An arginine at the end of a β-strand marks this site on the target, an ABC transporter family protein from Pseudomonadota. The binder is a 64-residue minibinder.

Target sequence: MQVSAELPLRANLSVLENIALVPQYRDNAPTRQAQEQAWGLLDRLGQTGCADLRDPDLDSEQRFVAKLLRAVIGRPSIIVIERPGLLLPDQPYPDFLAECLAKLKDEINTLWIVDYRWNAPLYPPT

Starting binder: MRISFKLLDGGRIAAFYDDPDADIVPDPPDFPLELEFDDSLSLEEALEELMEAVEEYLEERRRR

Here is the predicted structure of the unmutated complex.
């Protein structure tokens, strides 16, 4: 499951609806159950304030959270985050990323970050 | 294609590749691990092979 700038949110759906689509499509989950699950993940990150917003109204952090949780809610074996700097252009990168991942540590099986080589110094040496 | 990776805390992985549109980029200080892949592979194909190789590497570490 990928998190990247190249995988847009559905602009006609709210953040909550974008995240909840995953269990609805993959697991045939009822809408109420899927939205409760999505709300719980937003609450874990303290981001329920954007739940009813749509993509054009999101800031970069809210958009990143929506894309991350869309990946996380599906419980894939591997989550890949591509070029986080494109998703968080105005933030102390990768600090916001690290905060989100810490709050979700028990919800993620395996996580890969994929980035350009020149950005390697932004990550811990070991 | 050359791809390097680091182990992050919590058993997570960061993988690094060269921007195909950039000139030669200087290597940062030593990477712990680096693999080279056929230039004919797309980035997605190379990342899939890297993921398999890294999973085998981690599995071997676990078994010693």
């Amino acid at each position: 499951m990928q998190v990247s700038a190249e995988l847009p949110l559905r602009a006609n759906l709210s953040v909550l609806e974008n995240i909840a689509l995953v269990p609805q499509y993959r697991d045939n989950a009822p809408t109420r159950q899927a939205q409760e699950q999505a709300w719980g993940l937003l609450d874990r990150l303290g981001q329920t304030g954007c739940a009813d917003l749509r993509d054009p109204d999101l800031d970069s952090e809210q958009r990143f959270v929506a894309k991350l949780l869309r990946a996380v809610i599906g419980r894939p074996s591997i989550i890949v985050i591509e070029r986080p700097g494109l998703l968080l252009p105005d933030q102390p990168y990768p600090d916001f990323l690290a905060e989100c991942l810490a709050k979700l540590k028990d919800e993620i099986n395996t996580l890969w970050i994929v980035d350009y080589r020149w950005n390697a110094p932004l990550y811990p040496p070991t | 294609m050359r791809i390097s990776f680091k182990l992050l805390d919590g058993g997570r992985i960061a993988a690094f590749y060269d921007d195909p549109d950039a000139d030669i980029v200087p290597d940062p200080p030593d990477f712990p691990l680096e693999l080279e892949f056929d230039d004919s592979l797309s980035l997605e194909e190379a990342l899939e092979e890297l993921m398999e190789a890294v999973e085998e590497y981690l599995e071997e570490r676990r078994r010693r």

All structures and effects on binding described here are inferred by computation, not observed in experiments.

That arginine is the target's Arg117, and the binder surrounds it with Arg2, Ser4, Asp18 and Glu34. The binder's second strand pairs with the target backbone from Leu111 to Arg117, while its helix covers the target's Trp112 and Val114. Substitutions are always in the binder, and each variant is compared with the baseline, the best design up to that point.

## Variant 1

Lys6→Met + Phe16→His likely makes a far poorer binder than the starting design. Lys6 donates hydrogen bonds to the backbone of the target's Ala120 and Tyr123, which methionine cannot do. Phe16 lies against the target's Asp115, Tyr116, Arg117, Ala120 and Tyr123, where histidine offers a smaller, more polar ring. The variant cannot be placed reliably on the target, and either change could be responsible.

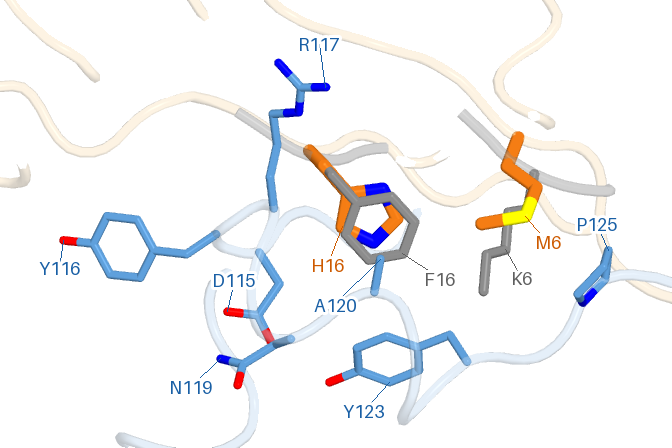
Phe16→His and Lys6→Met near the target's Arg117, Ala120 and Tyr123, with old side chains gray, new ones orange and target residues blue. Dashes in these pictures mark polar contacts in a single prediction; only those that persist from model to model count as bonds in the text.

## Variant 2

Ile3→Leu + Phe16→Ala is expected to weaken binding greatly. Ile3 only grazes the target's Arg117, and leucine is a conservative replacement, whereas alanine removes the whole ring at 16. No convincing complex emerges. I suspect the missing ring, though it is not tested alone.

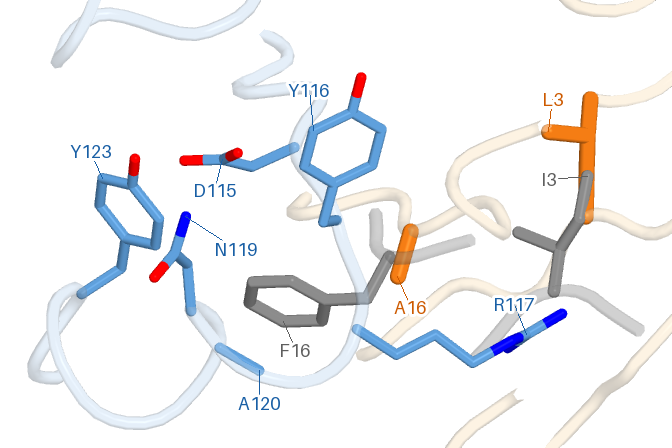
Phe16→Ala and Ile3→Leu, with the target's Tyr116, Arg117, Ala120 and Tyr123.

## Variant 3

With Ala22→Met + Glu55→Lys, predicted affinity turns out about the same. Methionine touches the target's Trp118 just as alanine does, with no evident return on its extra length. Helix position 55 makes no lasting target contact with either charge.

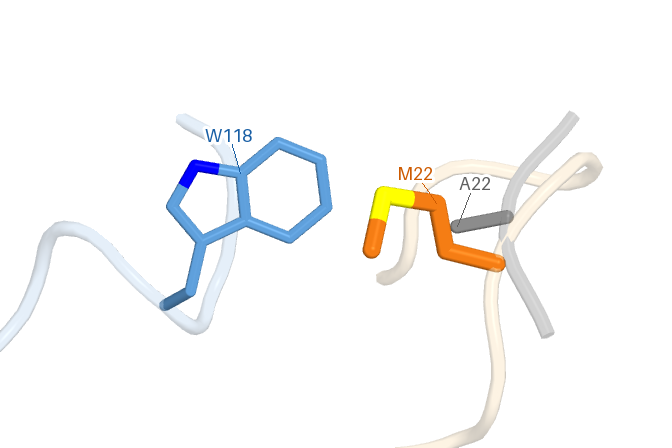
Ala22→Met beside the target's Trp118.

## Variant 4

Modelled affinity after Arg12→Asn + Val25→Met is essentially unchanged. Arg12 rests against the target's Leu101 and Leu111, and the shorter asparagine keeps only Leu111. Methionine at 25 makes fuller contact with the target's Trp118, which valine merely brushes. The changes may offset each other, or both may matter little.

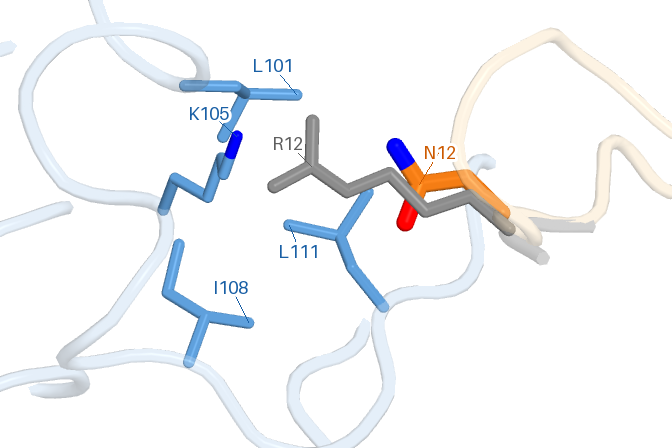
Arg12→Asn near the target's Leu101 and Leu111.

## Variant 5

For Lys6→Tyr + Tyr17→Val, the computed call is much worse. Position 6 trades its flexible, charged hydrogen-bond donor for a rigid ring. Tyr17 lies along the target's Val114, Asp115 and Tyr116 and pairs through its backbone with Asp115 and Arg117. Valine suits a strand but could cover much less of that surface. With no dependable binding mode, the two effects cannot be separated.

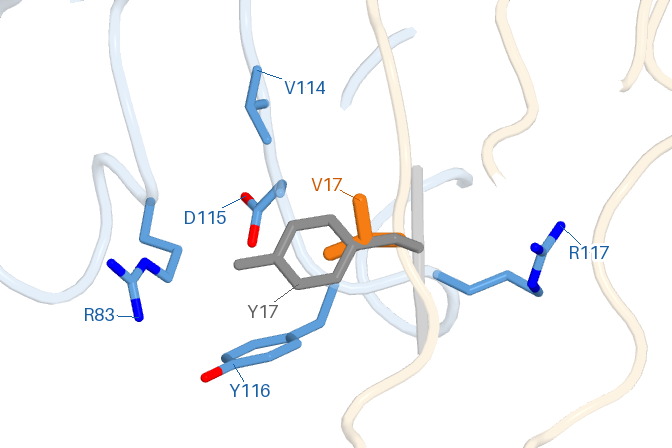
Tyr17→Val by the target's Val114, Asp115 and Tyr116.

## Variant 6

Leu8→Pro + Asp19→Trp likely gives a much weaker binder than the baseline. Leu8 leans on the target's Tyr123, and Asp19 sits against its Tyr116 and Trp118. Proline removes a backbone NH from the binder's first strand, and tryptophan may be too large beside those rings. Either could explain why the complex is left uncertain.

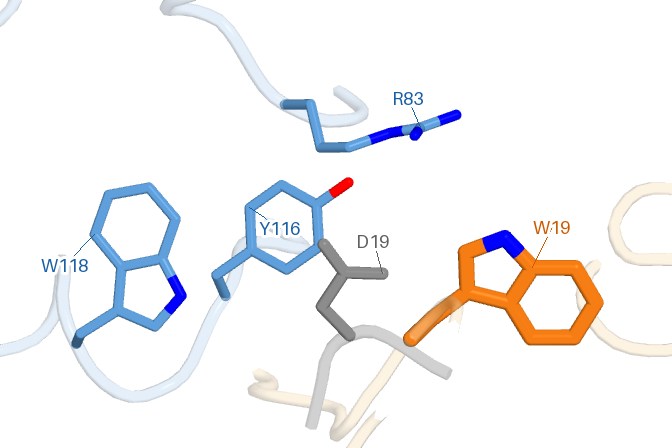
Asp19→Trp beside the target's Tyr116 and Trp118.

## Variant 7

Val25→Asn + Leu47→Ala is expected to weaken binding. Val25 is marginal at the target's Trp118, but Leu47 extends from the helix onto the target's Val114. Alanine would probably leave a gap in that hydrophobic contact, although the variant has no trustworthy placement to confirm it.

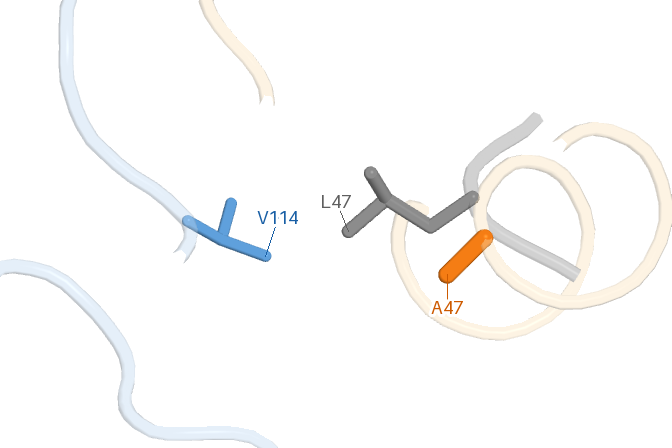
Leu47→Ala near the target's Val114, with the variant laid onto the earlier design's pose.

## Variant 8

Following Ala15→Gln + Met51→Tyr, predicted affinity turns out far lower. Both original residues touch the target's Trp112, and Ala15 also pairs through its backbone with Ile113 and Asp115. The model finds no settled complex. Crowding is a plausible cause, since two bulkier, more polar side chains must fit around the same indole.

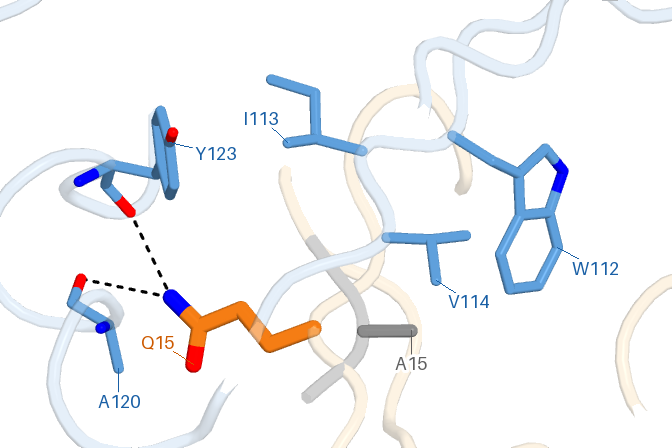
Ala15→Gln by the target's Trp112, Ile113 and Val114.

## Variant 9

Computed affinity after Lys6→Arg + Arg12→Ile is improved. Arginine at 6 keeps the hydrogen bonds to the backbone of the target's Ala120 and Tyr123 and also reaches Pro125. Isoleucine at 12 gives up the target's Leu101 but lies against Leu111 and Ile113, a natural setting for a branched, nonpolar strand residue. The binder's Leu7 also gains backbone pairing with the target's Thr126.

Either substitution could carry the gain, and both go into the new baseline.

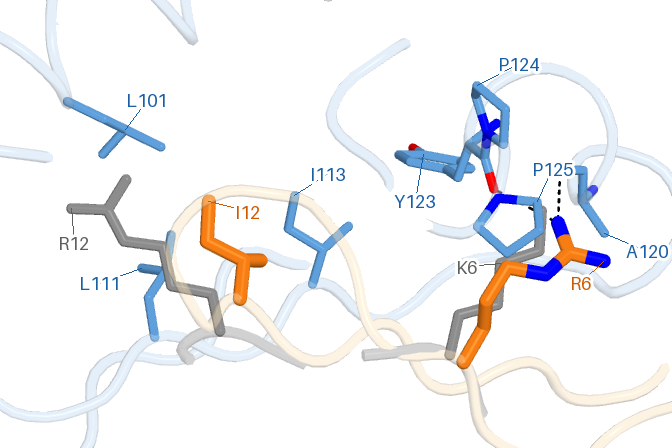
Lys6→Arg and Arg12→Ile, with the target's Leu111, Ile113, Ala120, Tyr123 and Pro125.

## Variant 10

For Asp9→Pro + Asp23→Pro, the prediction is no real difference. Proline at 9 settles against the target's Thr126, which aspartate only skims, and loop position 23 stays clear of the target. Both sites seem to accept a rigid residue without benefiting from it.

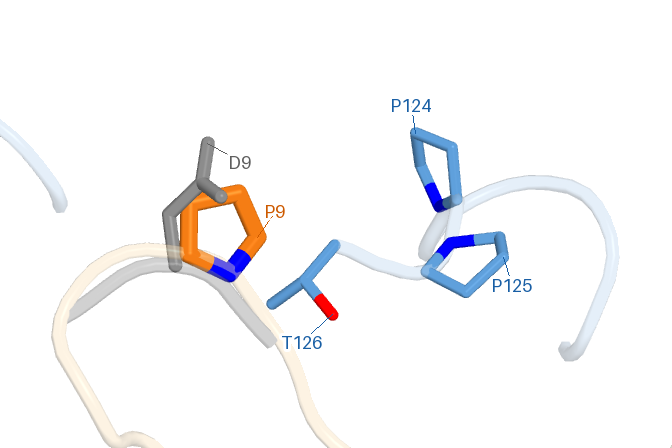
Asp9→Pro near the target's Pro125 and Thr126.

## Variant 11

Ser4→Asp + Phe16→Tyr likely yields a poorer binder than the baseline. Aspartate turns the serine's hydrogen bond with the target's Arg117 into a salt bridge, which looks attractive. But tyrosine at 16, while keeping Arg117, Ala120 and Tyr123, loses Asp115. The binder's first strand also loosens: Arg2 no longer rests on Arg117, Arg6 loses its bond to Ala120, and Leu7 its pairing with Thr126. A new salt bridge need not pay for what is disturbed around it.

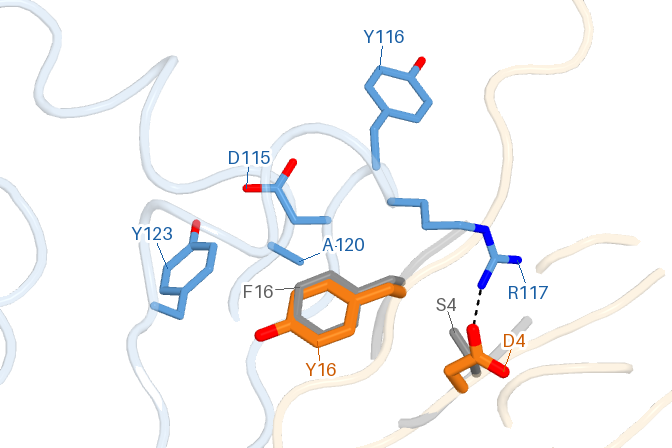
Phe16→Tyr and Ser4→Asp, with the target's Asp115, Arg117, Ala120 and Tyr123.

## Variant 12

Ile13→Phe + Asp19→Glu is expected to weaken binding sharply. Ile13 pairs through its backbone with the target's Leu111 and Ile113 and touches Trp112, while Asp19 now contacts just Tyr116. One change adds a ring, and the other pushes a carboxylate farther out. No credible complex results, and the old contacts do not say which is at fault.

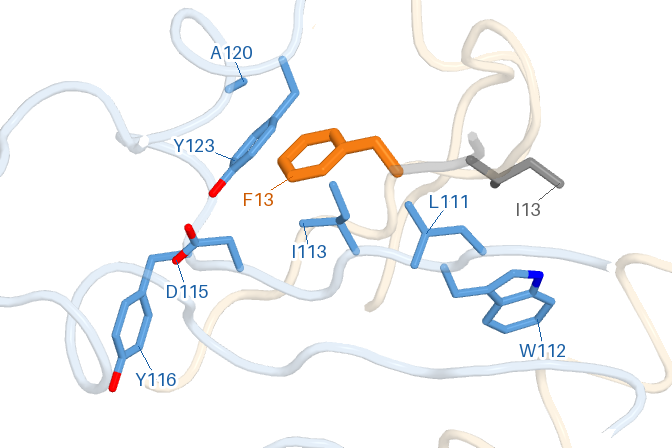
Ile13→Phe by the target's Leu111, Trp112 and Ile113.

## Variant 13

With Ile24→Pro + Phe31→His, modelled affinity turns out about level. Position 24 is off the interface, and histidine at 31 drops the phenylalanine's faint contact with the target's Arg117 and Ala120. The binder's Arg2 also stops resting on Arg117, and its Met51 on the target's Ile78. These contacts appear to be peripheral.

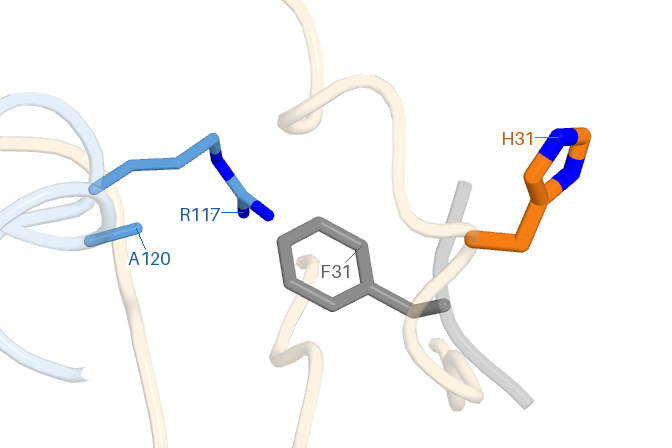
Phe31→His near the target's Arg117 and Ala120.

## Variant 14

Predicted affinity after Asp18→Phe + Val54→Phe is greatly reduced. The first substitution removes a salt bridge to the target's Arg117, and the second puts a large ring where valine meets the target's Trp112. The binder's position becomes uncertain, which could reflect the lost charge, crowding at the helix, or both.

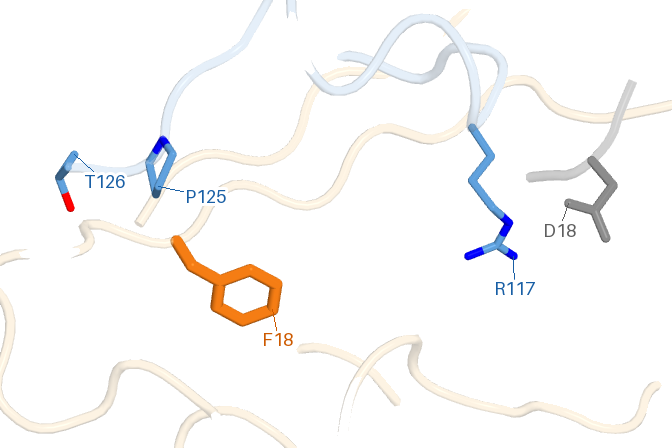
Asp18→Phe near the target's Arg117, with the variant laid onto the earlier design's pose.

## Variant 15

For Ile13→Phe + Asp19→His, the computed call is much better. Phenylalanine preserves the strand pairing with the target's Leu111 and Ile113 and spreads over Thr110 as well as Trp112. The binder's Phe5 now meets Trp112 too. Histidine at 19 contacts both Tyr116 and Trp118 of the target. Both substitutions join the baseline.

Variant 12 differs only in having glutamate at 19, so histidine is strongly preferred to glutamate in this setting. A compact, largely neutral ring probably suits the aromatic neighbours better than an extended carboxylate. How the gain over the previous baseline divides between Phe13 and His19 remains unknown.

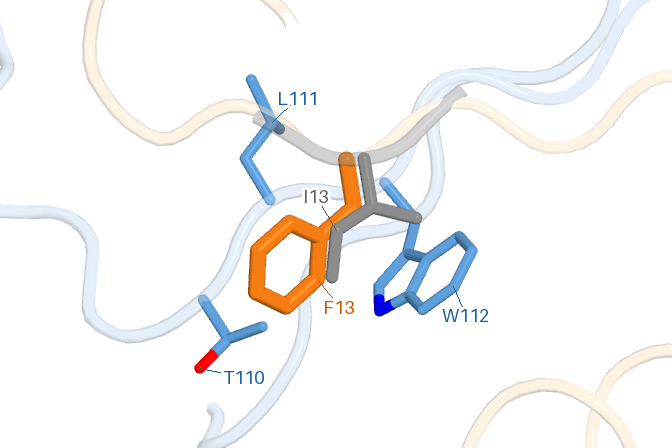
Ile13→Phe with the target's Thr110, Leu111 and Trp112.

## Variant 16

Ser4→Asp + Asp27→Pro likely makes a far weaker binder than the baseline. Ser4 hydrogen-bonds to the target's Arg117, which Asp27 hardly reaches, and the variant finds no reliable placement. Aspartate at 4 has now accompanied two predicted losses, perhaps because Asp18 and Glu34 already supply negative charge there. The proline could also be distorting its loop.

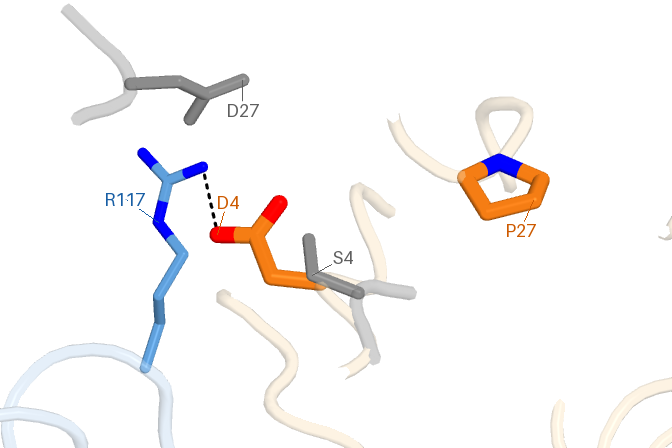
Ser4→Asp and Asp27→Pro around the target's Arg117.

## Variant 17

Phe16→Tyr + Val25→Ala is expected to weaken binding. Position 25 has no persistent target contact before or after. Tyrosine keeps most of the phenylalanine's neighbours but loses the target's Tyr116. Arg2 again loses its packing against Arg117, and Arg6 its hydrogen bonds to Ala120 and Tyr123. The resemblance to variant 11 suggests that the added hydroxyl fits poorly and unsettles the adjacent strand.

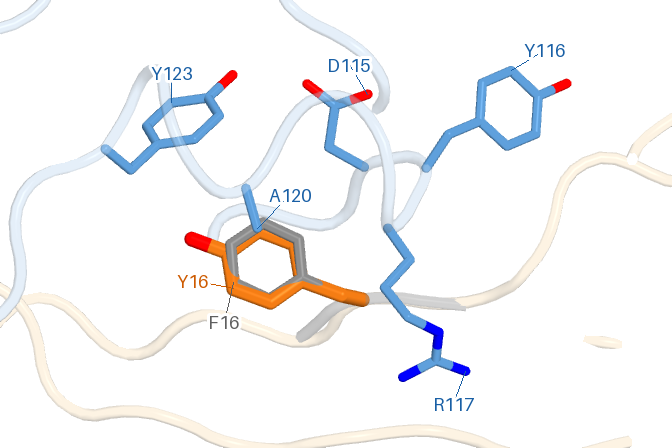
Phe16→Tyr among the target's Asp115, Tyr116, Arg117, Ala120 and Tyr123.

## The final design

The best design is variant 15, which carries Lys6→Arg + Arg12→Ile + Ile13→Phe + Asp19→His. It is predicted to bind far better than the start, with a confidently modelled interface.

Final binder: MRISFRLLDGGIFAAFYDHPDADIVPDPPDFPLELEFDDSLSLEEALEELMEAVEEYLEERRRR

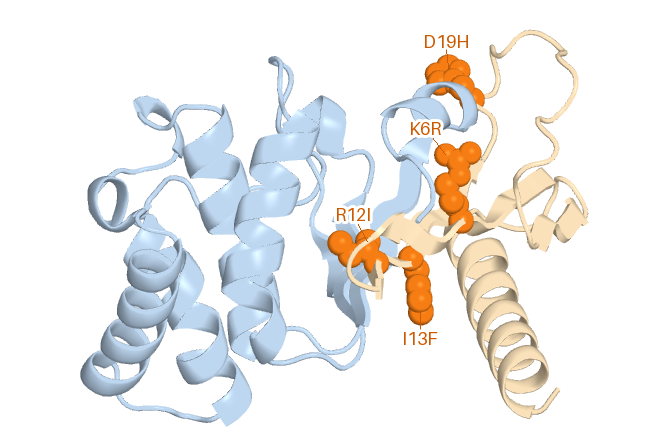
The whole final complex, with the target pale blue, the binder pale orange and the side chains that differ from the start as orange spheres.

## What this target wants

The predictions favor a binder that extends the target's sheet, pairing through positions 13, 15 and 17, with Leu7 holding the backbone of the target's Thr126. They favor hydrophobic cover for the target's strand: Ile12 against Leu111 and Ile113, and Phe5, Phe13 and a small Ala15 around Trp112. Tyr17 and the helix residues Leu47, Leu50, Met51 and Val54 complete the cover over Trp112 and Val114.

Farther along, the preferred binder has phenylalanine at 16, a long cationic donor at 6 for the backbone of the target's Ala120 and Tyr123, and histidine at 19 beside Tyr116 and Trp118. It retains Ser4, Asp18 and Glu34 as polar partners for the target's Arg117.

The clearest things to avoid are glutamate at 19 and replacing Phe16, even with tyrosine. On weaker evidence from paired substitutions, the predictions also disfavor aspartate at 4, uncharged residues at 6, proline at 8, tryptophan at 19, shrinking 17 or 47, removing the charge at 18, and enlarging 15, 51 or 54. The changes tried at binder positions 9, 22 to 24, 31 and 55 make little predicted difference.